The target was phosphoribosyl-AMP cyclohydrolase from Pelotomaculum thermopropionicum.

Target sequence: MPFDLDSLKYNEAGLVPAIVQDAGTGAVLMMAYMNREALEKTLATGETWFWSRSRKAFWHKGETSGNVQRVKEVLYDCDRDTLLVKVEQHGAACHEGYYSCFHYRLERDGSVTVVGEKQFDPEQVYGKR

Starting minibinder sequence: QNSFEEELLRLLRRYARARAEAERRAREAANQQGGQGDAPIDPEDYFELQDIMEAIIALLQQQ

This is the structural model for those sequences.
């Protein structure tokens, strides 16, 4: 019997958080939100689709660049209120060029350390002649 | 030929529009908070800007 997507516990805005993990490395790449239709698009296309709360619109990660997140599996937690989406990641997940959006570490003394390395540096790509 | 220049201009215009909209949304959010200080662009809006920028970079690398 097919899973009923309406059985997930969407919040009052009709959204469920989706944690995105690299299927090969196990790294948590990012978190975003899906409404029911975004989850349907994700399952149908095999690529991550989210609902943007700020734009009130669907967004297909990587649609313009081609750096999509190819879905390997979609898991839900025991409370049915959170998704874990395992993907094959091509390129950087973070808008700052990092492999993962989780690259700021809060230190116990209250300071912040940047962890990880950039996947690309725009100045090096087209700023040199 | 014009196809490279046309595509680059298209992506640059998309970036400019997307950035302007993101900045407008950020200003609207700051007004709801009483207009305190600069309003950062919402992280979710940066994903669209990143996608367009990656497309621009890929196009430039073809030269």
């Amino acid at each position: 019997m097919p899973f009923d997507l309406d059985s997930l516990k969407y919040n009052e805005a009709g959204l469920v958080p989706a944690i995105v993990q690299d299927a090969g490395t196990g790294a948590v790449l990012m978190m975003a939100y899906m409404n029911r239709e975004a989850l349907e698009k994700t399952l149908a296309t095999g690529e991550t689709w989210f609902w943007s709360r700020s734009r009130k619109a669907f967004w297909h990660k990587g649609e313009t660049s081609g750096n999509v997140q190819r879905v390997k599996e979609v898991l839900y937690d025991c409370d049915r209120d959170t998704l874990l989406v395992k993907v094959e990641q091509h390129g950087a997940a973070c808008h700052e060029g990092y492999y993962s959006c989780f690259h700021y570490r809060l230190e116990r003394d209250g300071s912040v350390t940047v962890v990880g390395e950039k996947q690309f540096d725009p100045e090096q790509v087209y700023g040199k002649r | 030929q014009n196809s490279f220049e046309e595509e680059l201009l298209r992506l640059l215009r998309r970036y400019a529009r997307a950035r302007a909209e993101a900045e407008r949304r950020a200003r609207e959010a700051a007004n709801q908070q009483g207009g305190q200080g600069d309003a950062p662009i919402d992280p979710e809006d940066y994903f669209e800007l990143q996608d367009i920028m990656e497309a621009i970079i890929a196009l430039l690398q073809q030269q």

All structures and outcomes here were computed predictions, with nothing measured in an assay.

## Mutant 1

With lysine in place of Tyr46, phenylalanine in place of Gln50, glutamate in place of Met53 and glutamine in place of Glu54, all on binder helix 2, predicted binding was stronger than for the starting design. Gln50 had hydrogen-bonded to the backbone of target Ala92 and His95; Phe50 lay against both, plus Cys94, Gly97 and Phe120. Position 54 traded hydrogen bonds to target Ser65 and Asn67 for contact with Phe120. Burying more surface may have helped, though no mutation was isolated. This became the parent sequence.

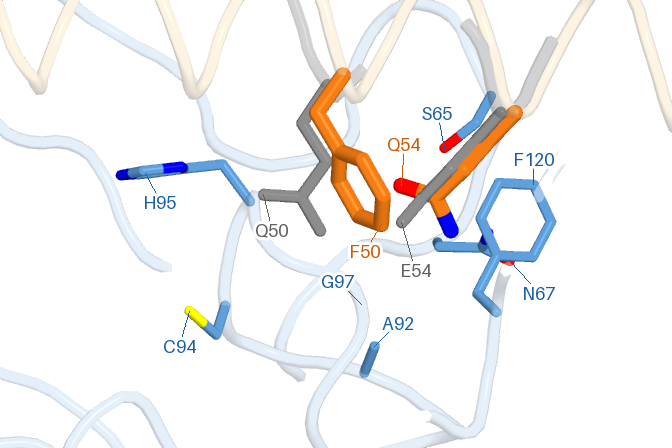
Phenylalanine in place of Gln50 and glutamine in place of Glu54 (old side chains gray, new orange), with target residues including Ser65, Asn67, His95 and Phe120 in blue. Here and below, any dashes link polar atoms that lie close in one sampled model; the discussion ignores those that don't recur across predictions.

## Mutant 2

Basically, tryptophan in place of Gln61, near the end of helix 2, probably pushed predicted binding downward. Gln61 had no lasting partner, and the ring only grazed target Lys128, so the contacts gave no clear reason. The parent sequence was kept.

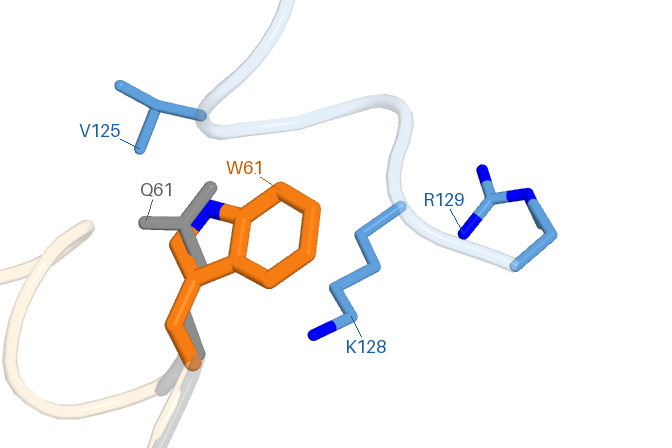
Tryptophan in place of Gln61, with target Val125, Lys128 and Arg129.

## Mutant 3

What leucine in place of Phe50 and aspartate in place of Gln61 did was reduce predicted binding sharply, and both were dropped. Leu50 still met target His95 and Phe120 but lost Ala92, Cys94 and Gly97, while Asp61 found no regular partner. Leucine may have been too small for this patch, although the added charge could also have mattered.

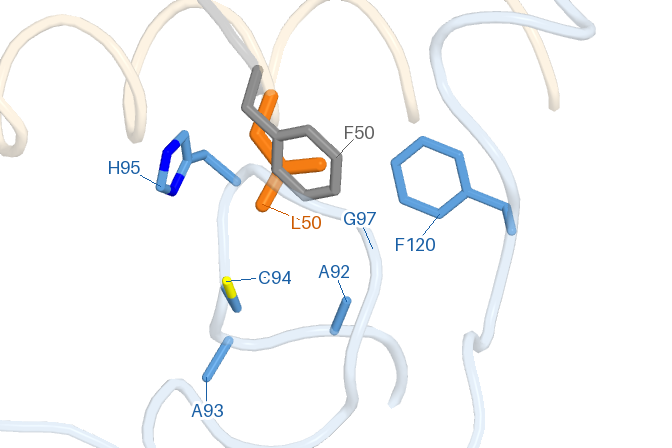
Leucine in place of Phe50, with target Ala92, Cys94, His95, Gly97 and Phe120.

## Mutant 4

Scoring of glutamate in place of Phe47, on helix 2, put predicted binding below that of the parent sequence, which was retained. The ring had rested on target Trp59, Cys94, His95 and Cys101. Glutamate gained a salt bridge to target Lys61 and a hydrogen bond to His95 but lost both cysteines. Those polar bonds apparently did not repay placing a charge in largely nonpolar surroundings.

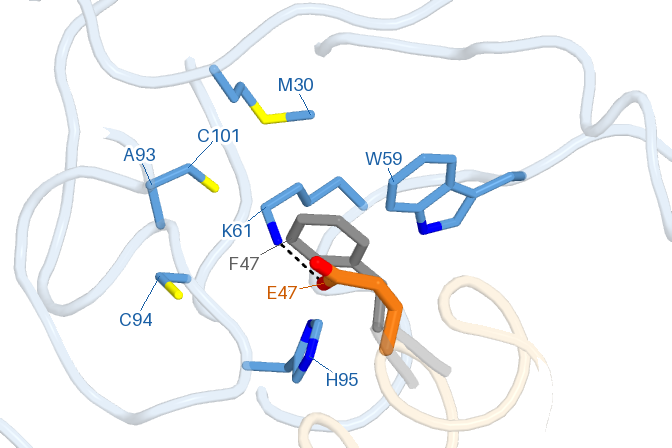
Glutamate in place of Phe47, with target Trp59, Lys61, Cys94, His95 and Cys101.

## Mutant 5

With histidine in place of Pro43, glutamine in place of Glu48, leucine in place of Phe50 and threonine in place of Asp51, modelled binding was far weaker, and the mutant was discarded. It could not be placed reliably on the target. In the parent sequence, Glu48 had paired with target Arg55, and Asp51 had hydrogen-bonded to the backbone of target Glu63, Thr64 and Ser65. Any of these helix 2 mutations could have contributed.

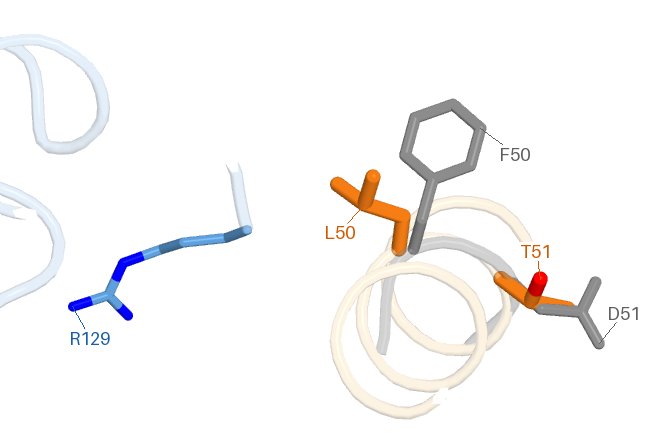
Leucine in place of Phe50 and threonine in place of Asp51, with target Arg129 and the old binder laid onto the new pose.

## Mutant 6

Histidine in place of Arg25, on helix 1, pushed predicted binding downward and was not kept. Arg25 had sat against the similarly charged target Arg55. Histidine relieved that pairing, touched target Ser54 and Arg55, and hydrogen-bonded to the Ser54 backbone, none of which explained the decline. Binder Asp51 did lose its bond to the target Glu63 backbone, a possible indirect cost.

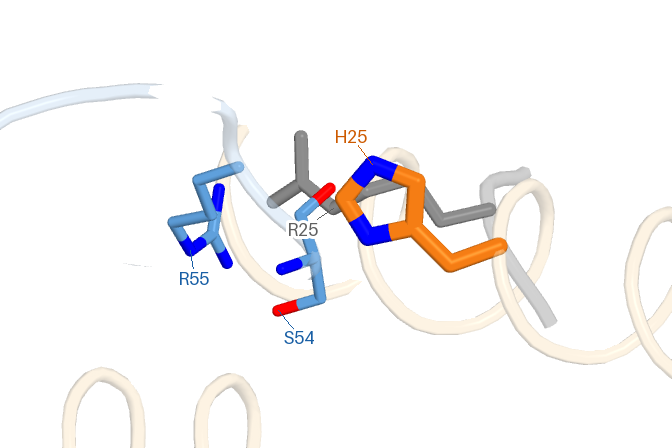
Histidine in place of Arg25, with target Ser54 and Arg55.

## Mutant 7

What phenylalanine in place of both Pro43 and Lys46 did, basically, was cut predicted binding greatly, so neither was adopted. Early in helix 2, Pro43 had only brushed target His95; Phe43 reached Cys101, and Phe46 met His95 as the lysine had. Binder Phe47, however, lost target Cys94 and His95, suggesting that the added rings crowded an existing fit.

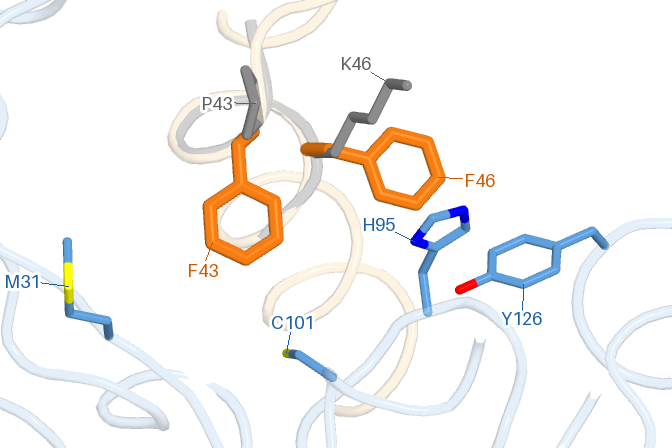
Phenylalanine in place of Pro43 and Lys46, with target Met31, His95, Cys101 and Tyr126.

## Mutant 8

Scoring of glutamine in place of Asp51 and methionine in place of Ile57 put expected binding far below that of the parent sequence, which stood. No dependable binding arrangement emerged. Ile57 had leaned on target Phe120 and Val125, while Asp51 had gripped the target loop from Gly62 to Ser65. A short carboxylate suits a run of backbone NH groups, and the longer, neutral glutamine may have fitted poorly.

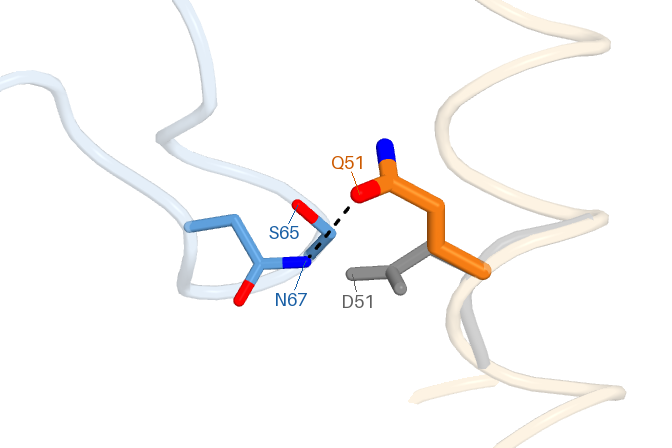
Glutamine in place of Asp51, with target Ser65 and Asn67 and the old binder overlaid on the new pose.

## Mutant 9

With methionine in place of Ile57 and valine in place of Leu60, predicted binding was about the same as for the parent sequence, which was kept. Met57 preserved contact with target Phe120 and Val125 and added Gln124; position 60 had no consistent partner either way. Since methionine was tolerated here, losing Asp51 was the likelier problem in mutant 8.

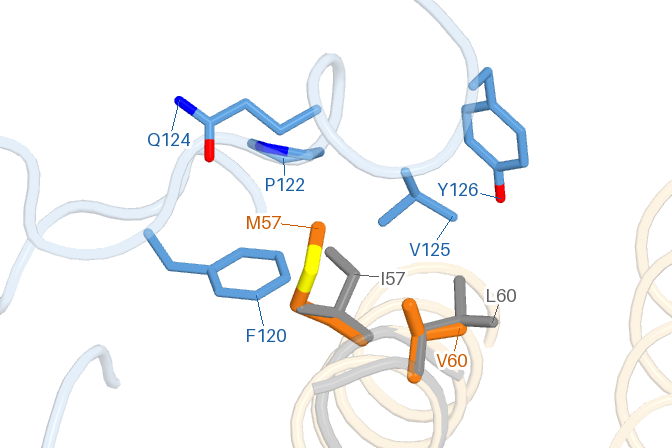
Methionine in place of Ile57 and valine in place of Leu60, with target Phe120, Gln124 and Val125.

## Mutant 10

Basically, glutamine in place of Arg14 and arginine in place of Gln61 pushed predicted binding upward, giving a new parent sequence. On helix 1, Gln14 hydrogen-bonded to target Thr64 just as the arginine had, while position 61 went from no stable contact to skimming target Val125. These small differences did not explain the gain.

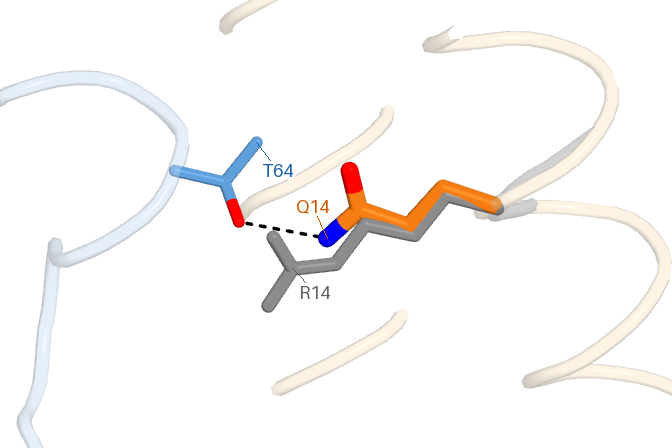
Glutamine in place of Arg14, with target Thr64.

## Mutant 11

What glutamate in place of Arg25, serine in place of Asp51, leucine in place of Ile57 and tryptophan in place of Arg61 did was lower predicted binding steeply. The binder's placement became too uncertain to read contacts, and the set was dropped. Losing the Asp51 bonds to the target loop was again a plausible cause, though not an isolated one.

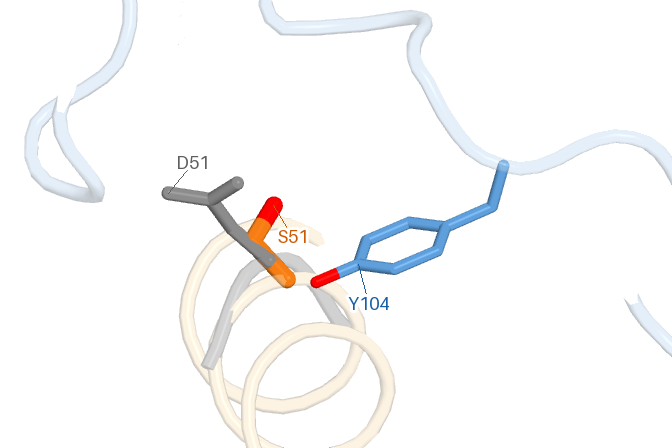
Serine in place of Asp51, with target Tyr104 and the old binder superposed on the new pose.

## Mutant 12

Scoring of arginine in place of Gln14, methionine in place of Glu53 and glutamine in place of Arg61, all starting residues, put predicted binding below that of the parent sequence. Arg14 kept the hydrogen bond to target Thr64, but position 53 left target Pro122 for a faint touch on Tyr126, and Gln61 lost the light contact with Val125. The result agreed with mutant 10 without separating the mutations, and none was kept.

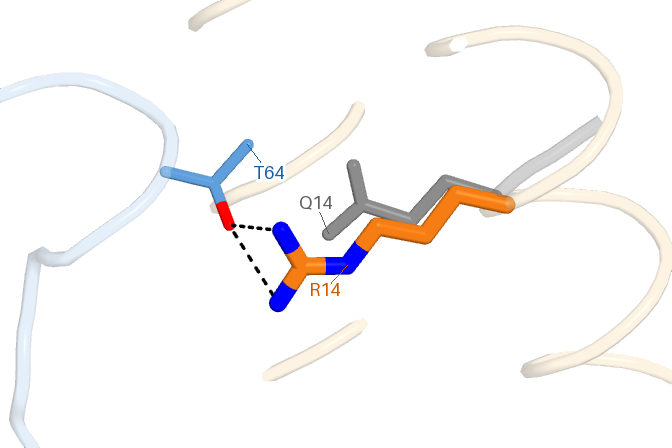
Arginine in place of Gln14, with target Thr64.

## Mutant 13

With valine in place of Ile57, computed binding was slightly stronger, and this became the parent sequence. Valine held on to target Phe120 and Val125 and added Tyr126, while binder Glu53 also reached Phe120. The smaller side chain may have let helix 2 settle against this hydrophobic patch.

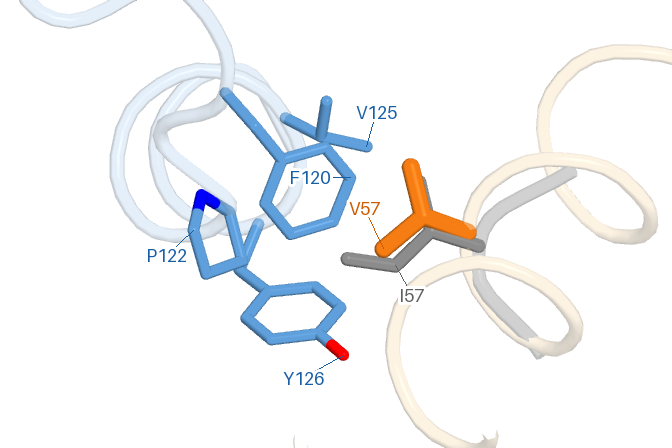
Valine in place of Ile57, with target Phe120, Pro122, Val125 and Tyr126.

## Mutant 14

Arginine in place of Glu7, tyrosine in place of Arg25 and isoleucine in place of Glu48 left predicted binding basically unmoved, and were not carried forward. Position 7 stayed out of the interface, and Tyr25 lay on target Ser54 and Arg55 without arginine's like charge. Position 48 exchanged its salt bridge for packing against target Arg55 and Trp59. Binder Glu21 formed a salt bridge to Arg55 instead, perhaps compensating.

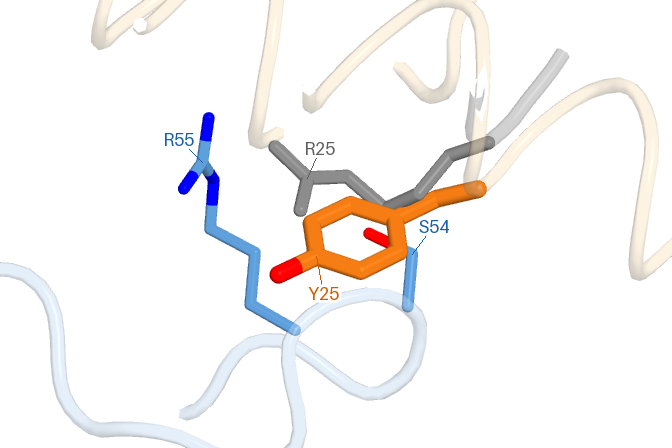
Tyrosine in place of Arg25, with target Ser54 and Arg55.

## Mutant 15

What glutamine in place of Arg25, phenylalanine in place of Glu53 and asparagine in place of Ala55 did was reduce modelled binding severely, leaving no trustworthy picture of the complex. Glu53 had rested on target Phe120 and Pro122, and Ala55 on target Thr64 and Ser65. Asparagine may have been too bulky beside that loop, but it was not tested alone. The parent sequence stood.

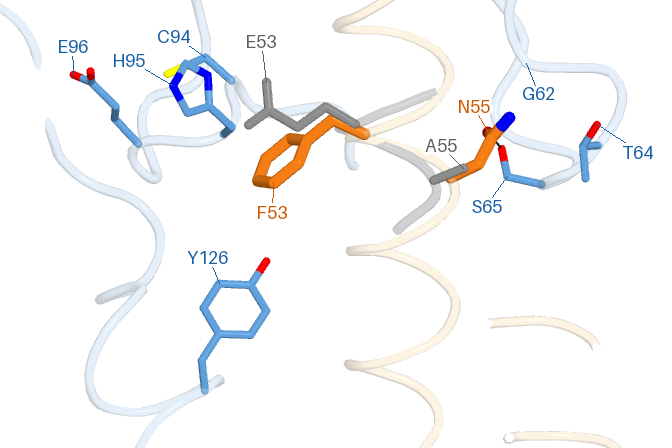
Phenylalanine in place of Glu53 and asparagine in place of Ala55, with target Thr64, Ser65, His95 and Tyr126 and the old binder laid onto the new pose.

## Mutant 16

Scoring of leucine in place of Arg25, proline in place of Asp38 and alanine in place of Asp42 put predicted binding slightly above that of the parent sequence, and all were carried forward. Leu25 kept contact with target Arg55 without the positive charge. In the binder's loop, position 38 had no steady partner, and Ala42 gave up a hydrogen bond to target Ser54. Charge relief alone was an insufficient explanation, since His25 had offered it too and fared worse.

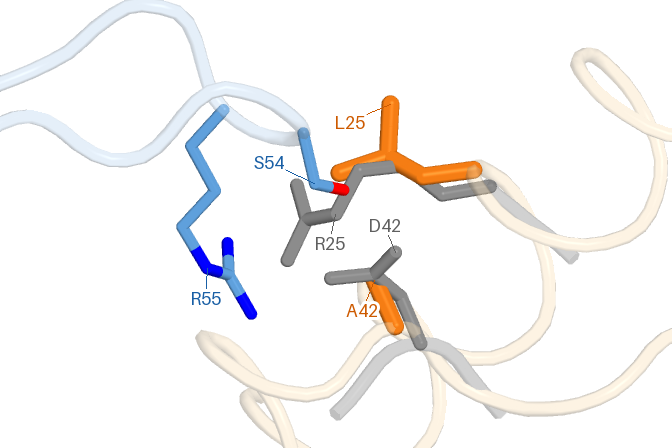
Leucine in place of Arg25 and alanine in place of Asp42, with target Ser54 and Arg55.

## Mutant 17

With alanine in place of Gln54, on helix 2, predicted binding was weaker than for the parent sequence, so glutamine stayed. It had pressed against target Phe120, whereas alanine scarcely reached Ser65, Asn67 or Phe120. Binder Phe50, Glu53 and Val57 also lost contacts, suggesting that Gln54 supported the surrounding packing.

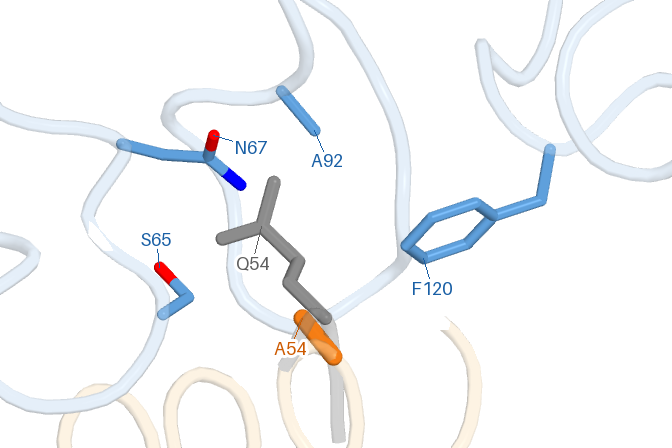
Alanine in place of Gln54, with target Ser65, Asn67, Ala92 and Phe120.

## Final design

The best design was mutant 16: QNSFEEELLRLLRQYARARAEAERLAREAANQQGGQGPAPIAPEDKFELFDIEQAIVALLRQQ

Its predicted binding was far stronger than the starting design's, with moderate confidence in the modelled interface.

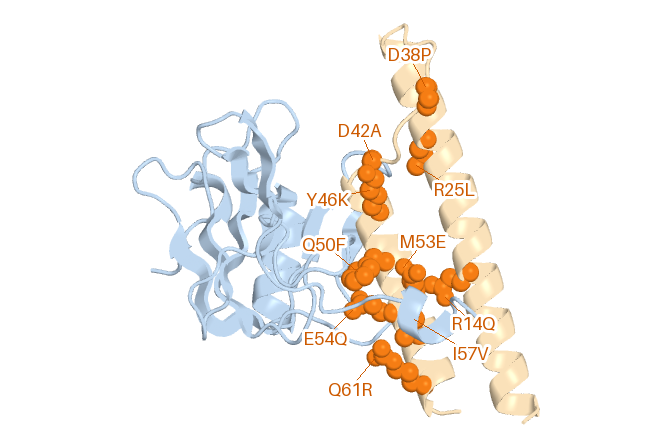
The final complex, with the target pale blue, the binder pale orange and side chains that differ from the start as orange spheres.

The predictions favored an interface carried by binder helix 2. It needed aromatic rings at 47 and 50, around target Cys94 and His95, and aspartate at 51 to bond with the target backbone from Glu63 to Ser65. Every mutant lacking Asp51 fared far worse, although each carried other mutations. Near target Phe120, glutamine was preferred to alanine at binder position 54, and valine slightly to isoleucine at 57. Gln14, Leu25, Glu53 and Arg61 on the binder were favored only in combinations.

On the binder, the predictions argued against glutamate at 47 and histidine at 25, despite their new hydrogen bonds. Less directly, they argued against replacing Asp51, shrinking Phe50, enlarging Ala55 or putting rings at both 43 and 46.